Tuning a minibinder against a bacterial DinB family protein

Target, a DinB family protein or one domain of it: MASVQRVGLDRLASQCKAIGQEVEQAFATMGLRALNTQPGPGRWSVAQCLDHLVVTDRGYLELGHRLARGETVHGFMGRLPLLPALFGGMLLASLTPTPARKYKAPASWQPSADELPVEIVPRFLEQQHHVLNMIHAAGRLDAERIIVSSPAAHWMCYSWADALRILVAHQRRHLNQALAVKAGLPGST

Starting binder, 67 residues: MKKISKKARKEIMRRLIIKMLAKAQLFMEMHFGYPDDDDDDDEDELEELQEEAEELAEEIKEVAEEQ

The predicted pose of the binder on its target:
């Protein structure tokens, strides 16, 4: 039987919902100063981790809307055999909860450098509701066969199902980062 | 390109795909990495890598369309 070991859409929806609940439980009562406290120079605050996810997930939400309209959302690289599956697998393998190496995020995906309002938490949660709806809607598509180009780079392509797996894995990474930042705040114990 | 044998074209394509996968691996490590503030050169390096990957993707397209 062909492997179907990639996480299914129902599990992704559950993981997406769990991430939203964890964000609300951990961060919704934090004050402005705590949300914006950076653990060190150039390192992101809790608010910046959430803002980064708002920025990056917006690209996938735009893809989801285009797919709902029946649009083709990949370039030439998406038509090559095996390449979308290789890109998807490589990216999922690189999205461990804690990376082995640290890199600066590209400029287009950087969070705001300015202080973010406490409303960043409900803003993330509102967008997470749209992400959950997008995952549910993917159940009515052939998400394992539909190919998309990555919002990060048009030459990088993978299935819509892998795109959603990547989105959720990426959310988990930065949620873990934000939780670690909160745990390290002065007076947290 | 029409004068290139089918075997030679397949070898050219294989080499291009291997290069693309190497570029993609590095891009994914840089693009989705944890934030770190100790090297400002990462933005320039990532931009150069993106340009190289785009040129390589165009090359792959040209070889594939020549049949």
């Amino acid at each position: 039987m062909a492997s179907v070991q990639r996480v299914g859409l129902d599990r992704l929806a559950s993981q997406c919902k769990a991430i939203g609940q964890e964000v609300e439980q951990a961060f919704a009562t934090m004050g402005l100063r705590a949300l914006n406290t950076q653990p060190g120079p150039g390192r992101w605050s809790v608010a910046q981790c959430l803002d980064h996810l708002v920025v990056t997930d917006r690209g996938y939400l735009e893809l989801g809307h285009r797919l709902a309209r029946g649009e083709t959302v990949h370039g030439f690289m998406g038509r090559l055999p095996l390449l979308p599956a290789l890109f998807g697998g490589m990216l999922l393998a690189s999205l461990t909860p804690t990376p082995a190496r640290k890199y600066k995020a590209p400029a287009s995906w950087q969070p705001s450098a300015d202080e973010l309002p406490v409303e960043i938490v409900p803003r993330f949660l509102e967008q997470q509701h749209h992400v959950l709806n997008m995952i549910h809607a993917a159940g009515r598509l052939d998400a394992e066969r539909i190919i998309v180009s990555s919002p990060a780079a048009h030459w990088m392509c993978y299935s819509w199902a892998d795109a959603l797996r990547i989105l959720v894995a990426h959310q988990r990474r930065h949620l873990n980062q934000a939780l670690a930042v909160k745990a390290g705040l002065p007076g947290s114990t | 390109m029409k004068k290139i044998s089918k075997k030679a074209r397949k070898e050219i394509m294989r080499r291009l795909i291997i290069k693309m996968l190497a570029k993609a691996q590095l891009f994914m490590e840089m693009h989705f990495g944890y934030p770190d503030d100790d090297d400002d050169d990462d933005e320039d390096e990532l931009e150069e890598l993106q340009e190289e990957a785009e040129e390589l993707a165009e090359e792959i397209k040209e070889v594939a369309e020549e049949q």

The binder's first helix lay across a hydrophobic patch of the target that included Phe87, Met90, Leu91, Trp155 and Met156. An acidic binder loop then passed the target's Lys102, Tyr103 and Lys104, and the second helix ran back past target Trp155, Met77 and Phe76. All structures and binding effects described here were predicted by computer, and none was measured in a laboratory. Each step changed binder residues in the best design so far, called the incumbent.

Step 1 was p.Pro35Asn, at a loop proline that rested on target Trp44. The variant was about as likely to bind as the starting design, by the model, and was not kept. Asparagine retained that contact and added a hydrogen bond to the backbone of target Gly42, perhaps worth little where water could compete for it.

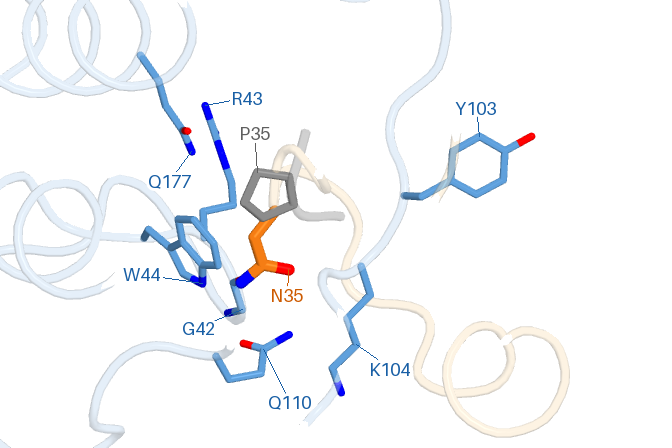
The p.Pro35Asn change near target Gly42, Trp44 and Gln177, with the old side chain gray, the new one orange and target residues blue. Each close-up shows one of several predicted models, with close polar atoms joined by dashes; the text counts only contacts that most of the models share.

Step 2, p.Phe32Tyr, altered a first-helix ring that sat among target Leu91, Leu95, Trp109 and His170, with a backbone hydrogen bond to Arg173. It outperformed the starting design in silico and became the incumbent. Tyrosine kept most of these contacts, trading target Trp109 for Ala152. The pocket apparently suited a ring with a polar tip, although no partner for the hydroxyl was evident at this stage.

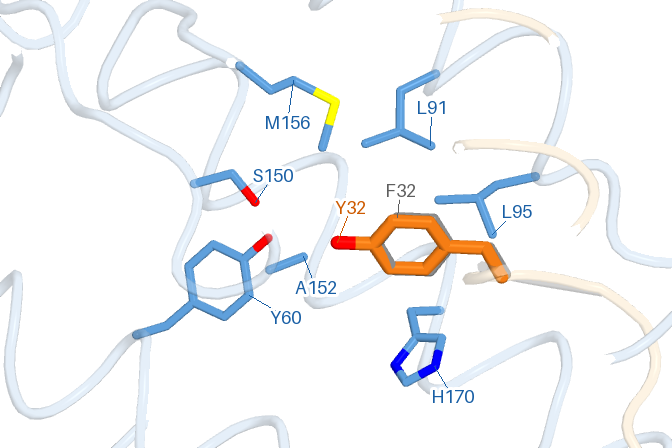
The p.Phe32Tyr change among target Tyr60, Leu91, Leu95, Ala152 and His170.

In step 3, p.Asp37Gln replaced a loop aspartate that had no consistent contact with the target. Performance in silico was unchanged, and the incumbent stayed. Glutamine only grazed target Pro41, probably too little to matter.

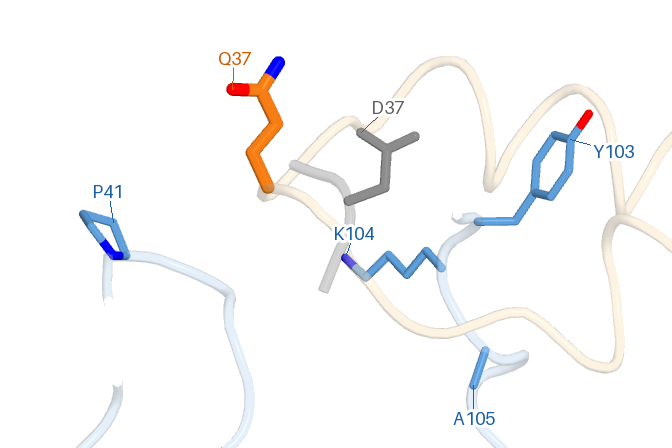
The p.Asp37Gln change near target Pro41, Tyr103 and Lys104.

Step 4 introduced p.Lys61Gln in the second helix, where lysine lay against target Phe76. The model found binding about equally likely, and lysine was retained. Glutamine leaned on the same ring, suggesting that the contact needed a side-chain stem more than a charge.

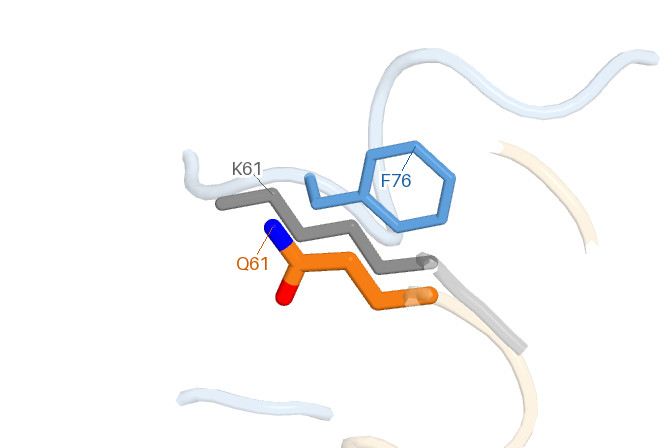
The p.Lys61Gln change beside target Phe76.

Step 5, p.Tyr34Gly, removed a loop side chain that packed against target Arg173 and Gln177. This variant underperformed in silico and was discarded. Glycine formed a backbone hydrogen bond with target Tyr103, while binder Glu43 and Glu65 reached target Ala107 and Phe76, respectively. In this loop sequence, those gains seemingly did not repay the lost ring.

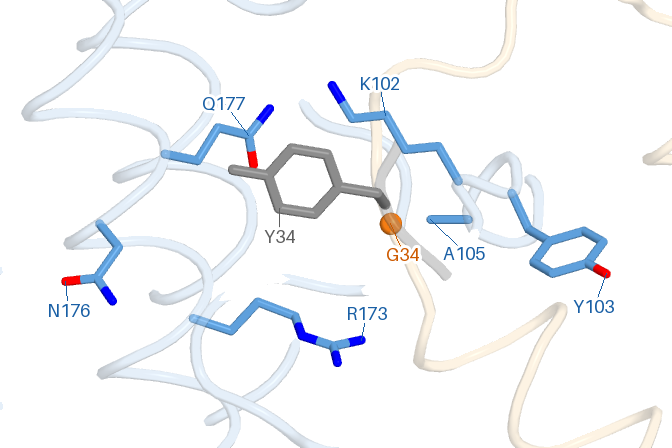
The p.Tyr34Gly change near target Tyr103, Arg173 and Gln177.

Step 6 combined p.Pro35Asn/p.Ala53Leu. The proline had touched target Trp44, and the second-helix alanine target Trp155. By the model, the pair was more likely to bind, and it became the incumbent. Asn35 stayed on target Trp44 and hydrogen-bonded to Gln177, Leu53 lay on target Trp155, and binder Tyr32 gained contact with target Trp109. Leucine could plausibly cover more of the tryptophan than alanine had. However, it was never tested alone, and the neutral result for Asn35 predated Tyr32, so the credit remained shared.

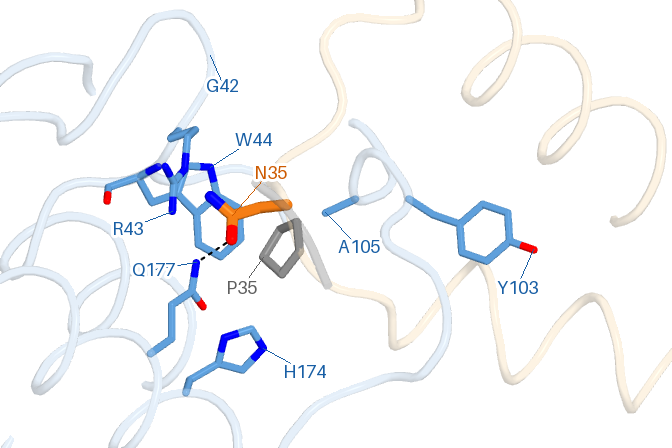
The p.Pro35Asn change near target Trp44, Tyr103 and Gln177.

Step 7 made p.Gln50Asp/p.Leu53Ile in the second helix. The glutamine had brushed target Ala152, Ala153 and Trp155, and the leucine had packed against Trp155. The variant underperformed by a wide margin in silico and was dropped. Asp50 hydrogen-bonded to that tryptophan and Ile53 still touched it, but other contacts slipped. Binder Met20 exchanged target Trp155 for Leu83, binder Tyr32 lost target Ala152, and binder Ile60 lost target Met77. A charge beside the hydrophobic patch, a beta-branched residue in the helix, or both may have disturbed the fit.

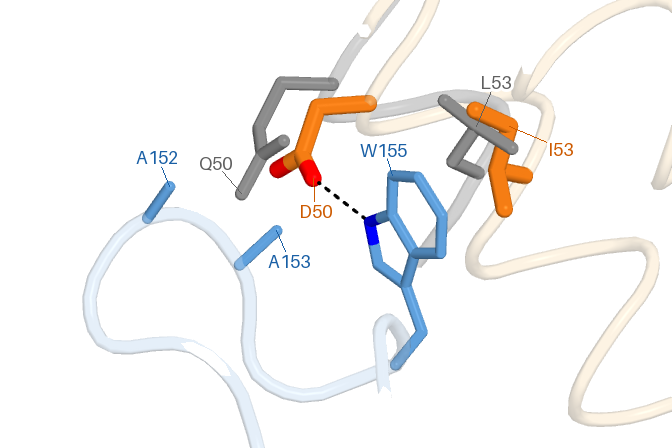
The p.Gln50Asp/p.Leu53Ile changes beside target Ala152, Ala153 and Trp155.

Step 8 was p.Gly33Ser, at the end of the first helix, where glycine only skimmed target Tyr103, Arg173 and His174. It matched the incumbent in silico and was not adopted. Serine touched target Tyr103 and hydrogen-bonded to its backbone, so there appeared to be room for a small side chain but little reward.

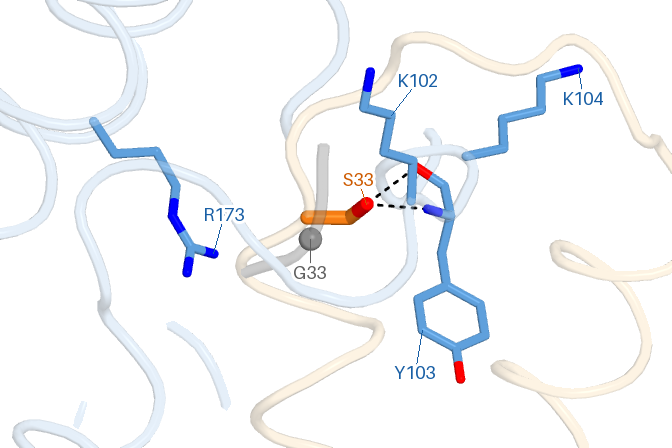
The p.Gly33Ser change near target Tyr103 and Arg173.

In step 9, p.His31Gln/p.Asn35Arg replaced a first-helix histidine touching target Pro106, Trp109 and Ala152, and the asparagine touching target Trp44 and Gln177. The modelled likelihood of binding was about the same, and neither change was kept. Gln31 preserved the histidine's contacts. Arg35 lay against target Gly42, Trp44 and Lys104 and hydrogen-bonded to the Gly42 backbone, but repulsion from the lysine may have offset these contacts.

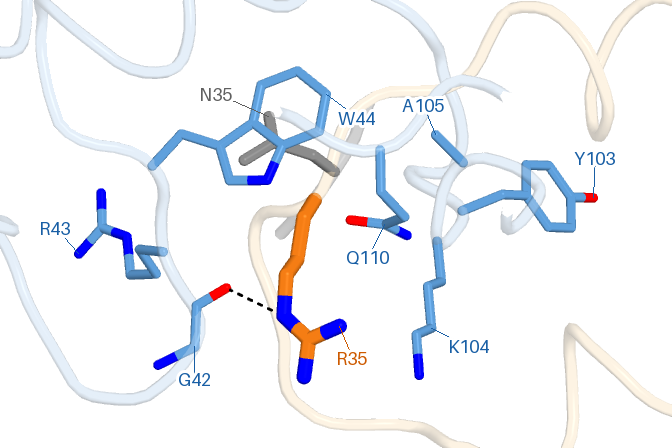
The p.Asn35Arg change near target Gly42, Trp44 and Lys104.

Step 10, p.Glu43Thr, removed a second-helix glutamate that formed a salt bridge with target Lys104. The variant performed on a par with the incumbent in silico and was set aside. Threonine scarcely reached the lysine. The bridge was apparently dispensable, perhaps because binder Asp40 also paired with that residue.

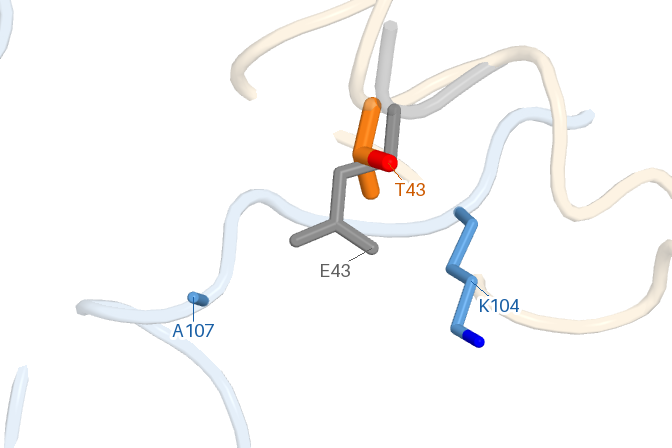
The p.Glu43Thr change near target Lys104 and Ala107.

Step 11 brought p.Met30Phe/p.Tyr32Leu to the first helix. The methionine had rested on target Tyr103. The tyrosine by now hydrogen-bonded to target Tyr60 and packed against Leu91, Leu95, Trp109, Ala152, Ile166 and His170. The model rated the pair less likely to bind, and it was rejected. Phe30 still met target Tyr103, but Leu32 reached only target Leu91, Ser94 and Leu95. An underfilled pocket was a likely cause, although an effect of Phe30 could not be excluded.

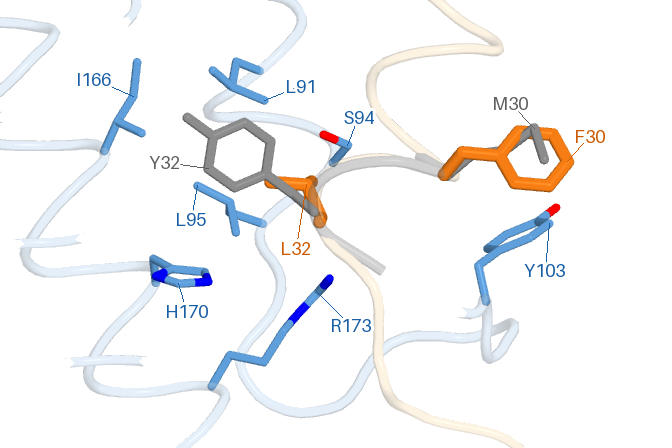
The p.Met30Phe/p.Tyr32Leu changes among target Leu91, Leu95, Tyr103 and His170.

Step 12 paired p.Asp39Glu/p.Ala57Leu. The loop aspartate had only grazed target Lys104, and the second-helix alanine had sat against target Met77. The variant underperformed in silico, so the incumbent stood. Glu39 found no lasting partner, while Leu57 touched both target Met77 and Trp155. Binder Glu54 gained a hydrogen bond to target His154, and binder Asp40 lost its salt bridge to target Lys104. The bulkier leucine may have shifted the helix, but the contacts did not settle the cause.

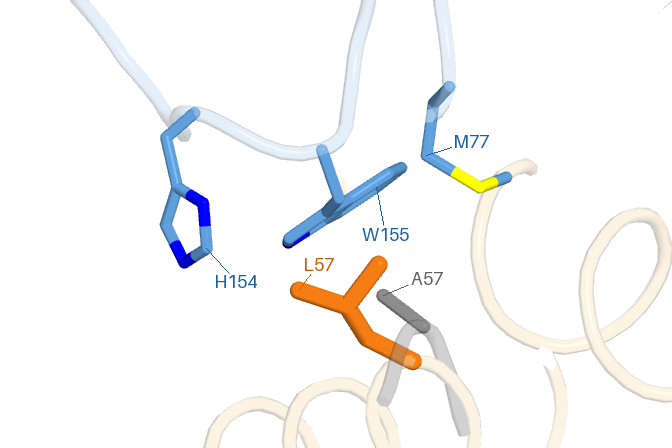
The p.Ala57Leu change among target Met77, His154 and Trp155.

Step 13 was p.Glu29Gln, at a first-helix residue in marginal contact with target Ser94 and Tyr103. It made no appreciable difference in silico and was not carried forward. Glutamine was just as peripheral, which suggested that the charge mattered little here.

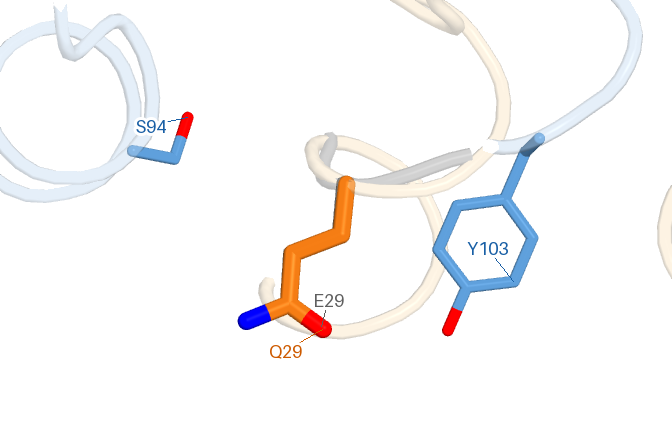
The p.Glu29Gln change near target Ser94 and Tyr103.

Step 14, p.Tyr32Leu/p.Asp37Asn, replaced the pocket tyrosine bonded to target Tyr60, along with the loop aspartate, which now touched target Tyr103. Binding was less likely, by the model, and the pair was discarded. Asn37 hydrogen-bonded to the backbone of target Lys102. Leu32 kept target Leu91, Leu95 and the backbone bond to Arg173, but lost the rest of the pocket, including Tyr60. Two setbacks with different accompanying changes pointed to the leucine as the probable cause.

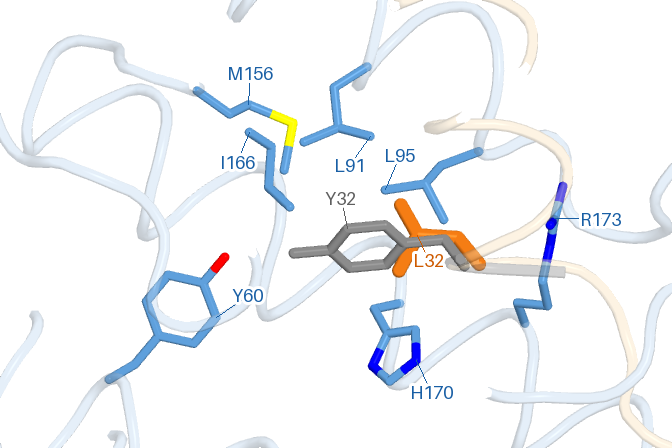
The p.Tyr32Leu change among target Tyr60, Leu91, Leu95 and His170.

Step 15 introduced p.Met28Leu in the first helix, where methionine nestled among target Phe87, Met90, Leu91 and Met156. The variant was far less likely to bind, by the model, and was rejected. Leucine no longer reached target Phe87. Binder Leu21 also lost target Met90, and binder Tyr32 lost its hydrogen bond to target Tyr60. Though similarly hydrophobic, leucine is shorter and branched, and it probably could not follow a cavity that suited the flexible methionine.

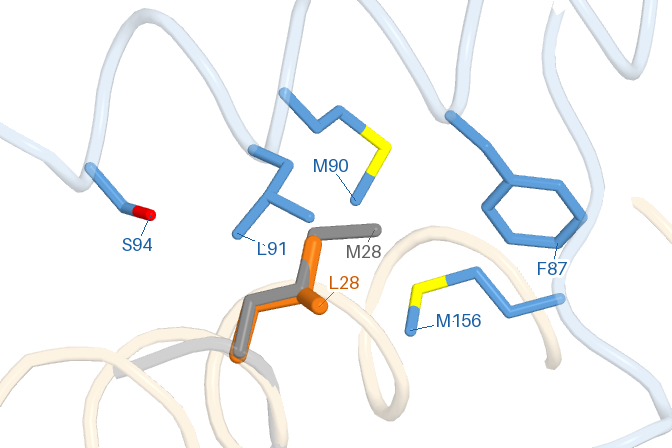
The p.Met28Leu change among target Phe87, Met90, Leu91 and Met156.

Step 16 made p.Tyr34Gly/p.Asp37Gln in the loop. The tyrosine had packed against target Pro99, Lys102, Arg173 and Gln177 and shared a backbone hydrogen bond with Tyr103, a residue the aspartate also touched. The pair outperformed the incumbent in silico and replaced it. Gly34 made only glancing contacts, Gln37 lay against target Lys102 and Tyr103, and binder Asn35 gained a backbone hydrogen bond with target Ala105. Binder Tyr32 gave up target Leu95, His170 and Arg173, but gained Met156 and a hydrogen bond to Tyr158.

Singly, before Asn35 and Leu53 were adopted, the glycine had been harmful and the glutamine neutral. Glycine's flexibility may have let the altered loop settle differently, so the benefit seemed to depend on the combination or its surrounding sequence.

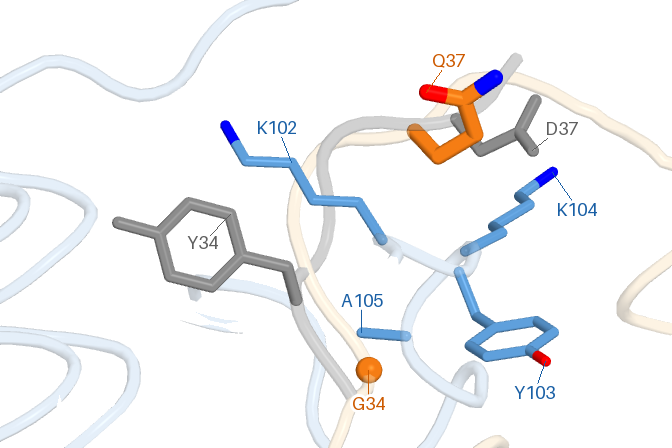
The p.Tyr34Gly/p.Asp37Gln changes near target Lys102, Tyr103, Lys104 and Ala105, with the old binder laid onto the new pose.

Step 17 was p.Leu26Lys/p.Gln50Leu. The first-helix leucine had skimmed target Tyr103, and the glutamine now hydrogen-bonded to target Trp155. The variant was level with the incumbent in silico and was not kept. Lys26 approached the like-charged target Arg101, and Leu50 only brushed target Ala153 and Trp155. New contacts, including a backbone hydrogen bond between binder Gly33 and target Tyr103, may have balanced these drawbacks.

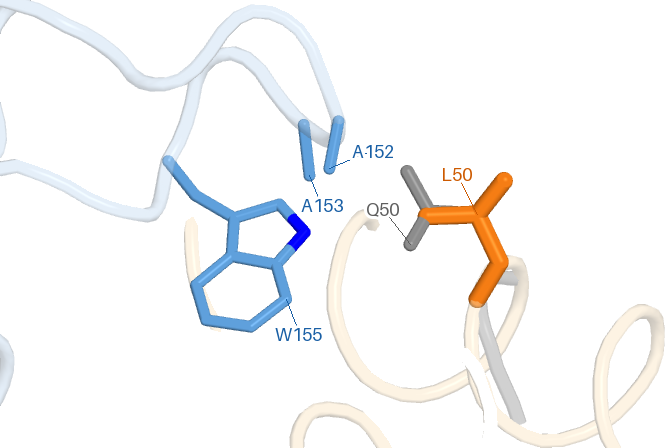
The p.Gln50Leu change beside target Ala152, Ala153 and Trp155.

The best design was therefore that of step 16, carrying p.Phe32Tyr/p.Tyr34Gly/p.Pro35Asn/p.Asp37Gln/p.Ala53Leu. It far outperformed the starting binder in silico, and its interface was predicted with confidence.

Final binder: MKKISKKARKEIMRRLIIKMLAKAQLFMEMHYGGNDQDDDDDEDELEELQEELEELAEEIKEVAEEQ

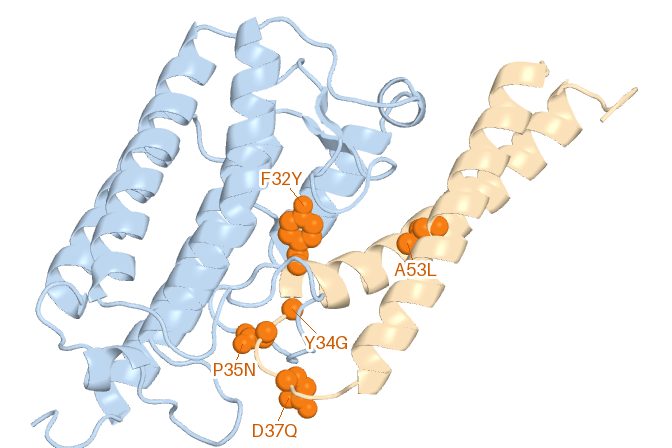
The whole final complex, with the target pale blue, the binder pale orange and side chains that differ from the start as orange spheres.

Overall, the predictions favored a hydrophobic first-helix face, with binder Met20, Leu21, Ala24, Phe27 and Met28 covering the patch around target Phe87, Met90 and Trp155. Of these, only position 28 was varied, and it strongly preferred unbranched methionine to leucine. Position 32 did best with tyrosine, whose ring filled the neighboring pocket and which finally hydrogen-bonded to target Tyr60, Ser150 and Tyr158. In the second helix, the favored design placed Leu53 on target Trp155 and kept a small Ala57 against target Met77.

In the loop, the model favored flexible Gly34 together with polar Asn35 and Gln37, the backbone pairing with target Tyr103 and Ala105. Nearby binder acids complemented target Arg43, Lys102 and Lys104, while the changes tried at binder positions 29, 33, 43 and 61 mattered little. The predictions argued against leucine at 28 or 32, Asp50 with Ile53, Glu39 with Leu57, and Gly34 without the accompanying changes.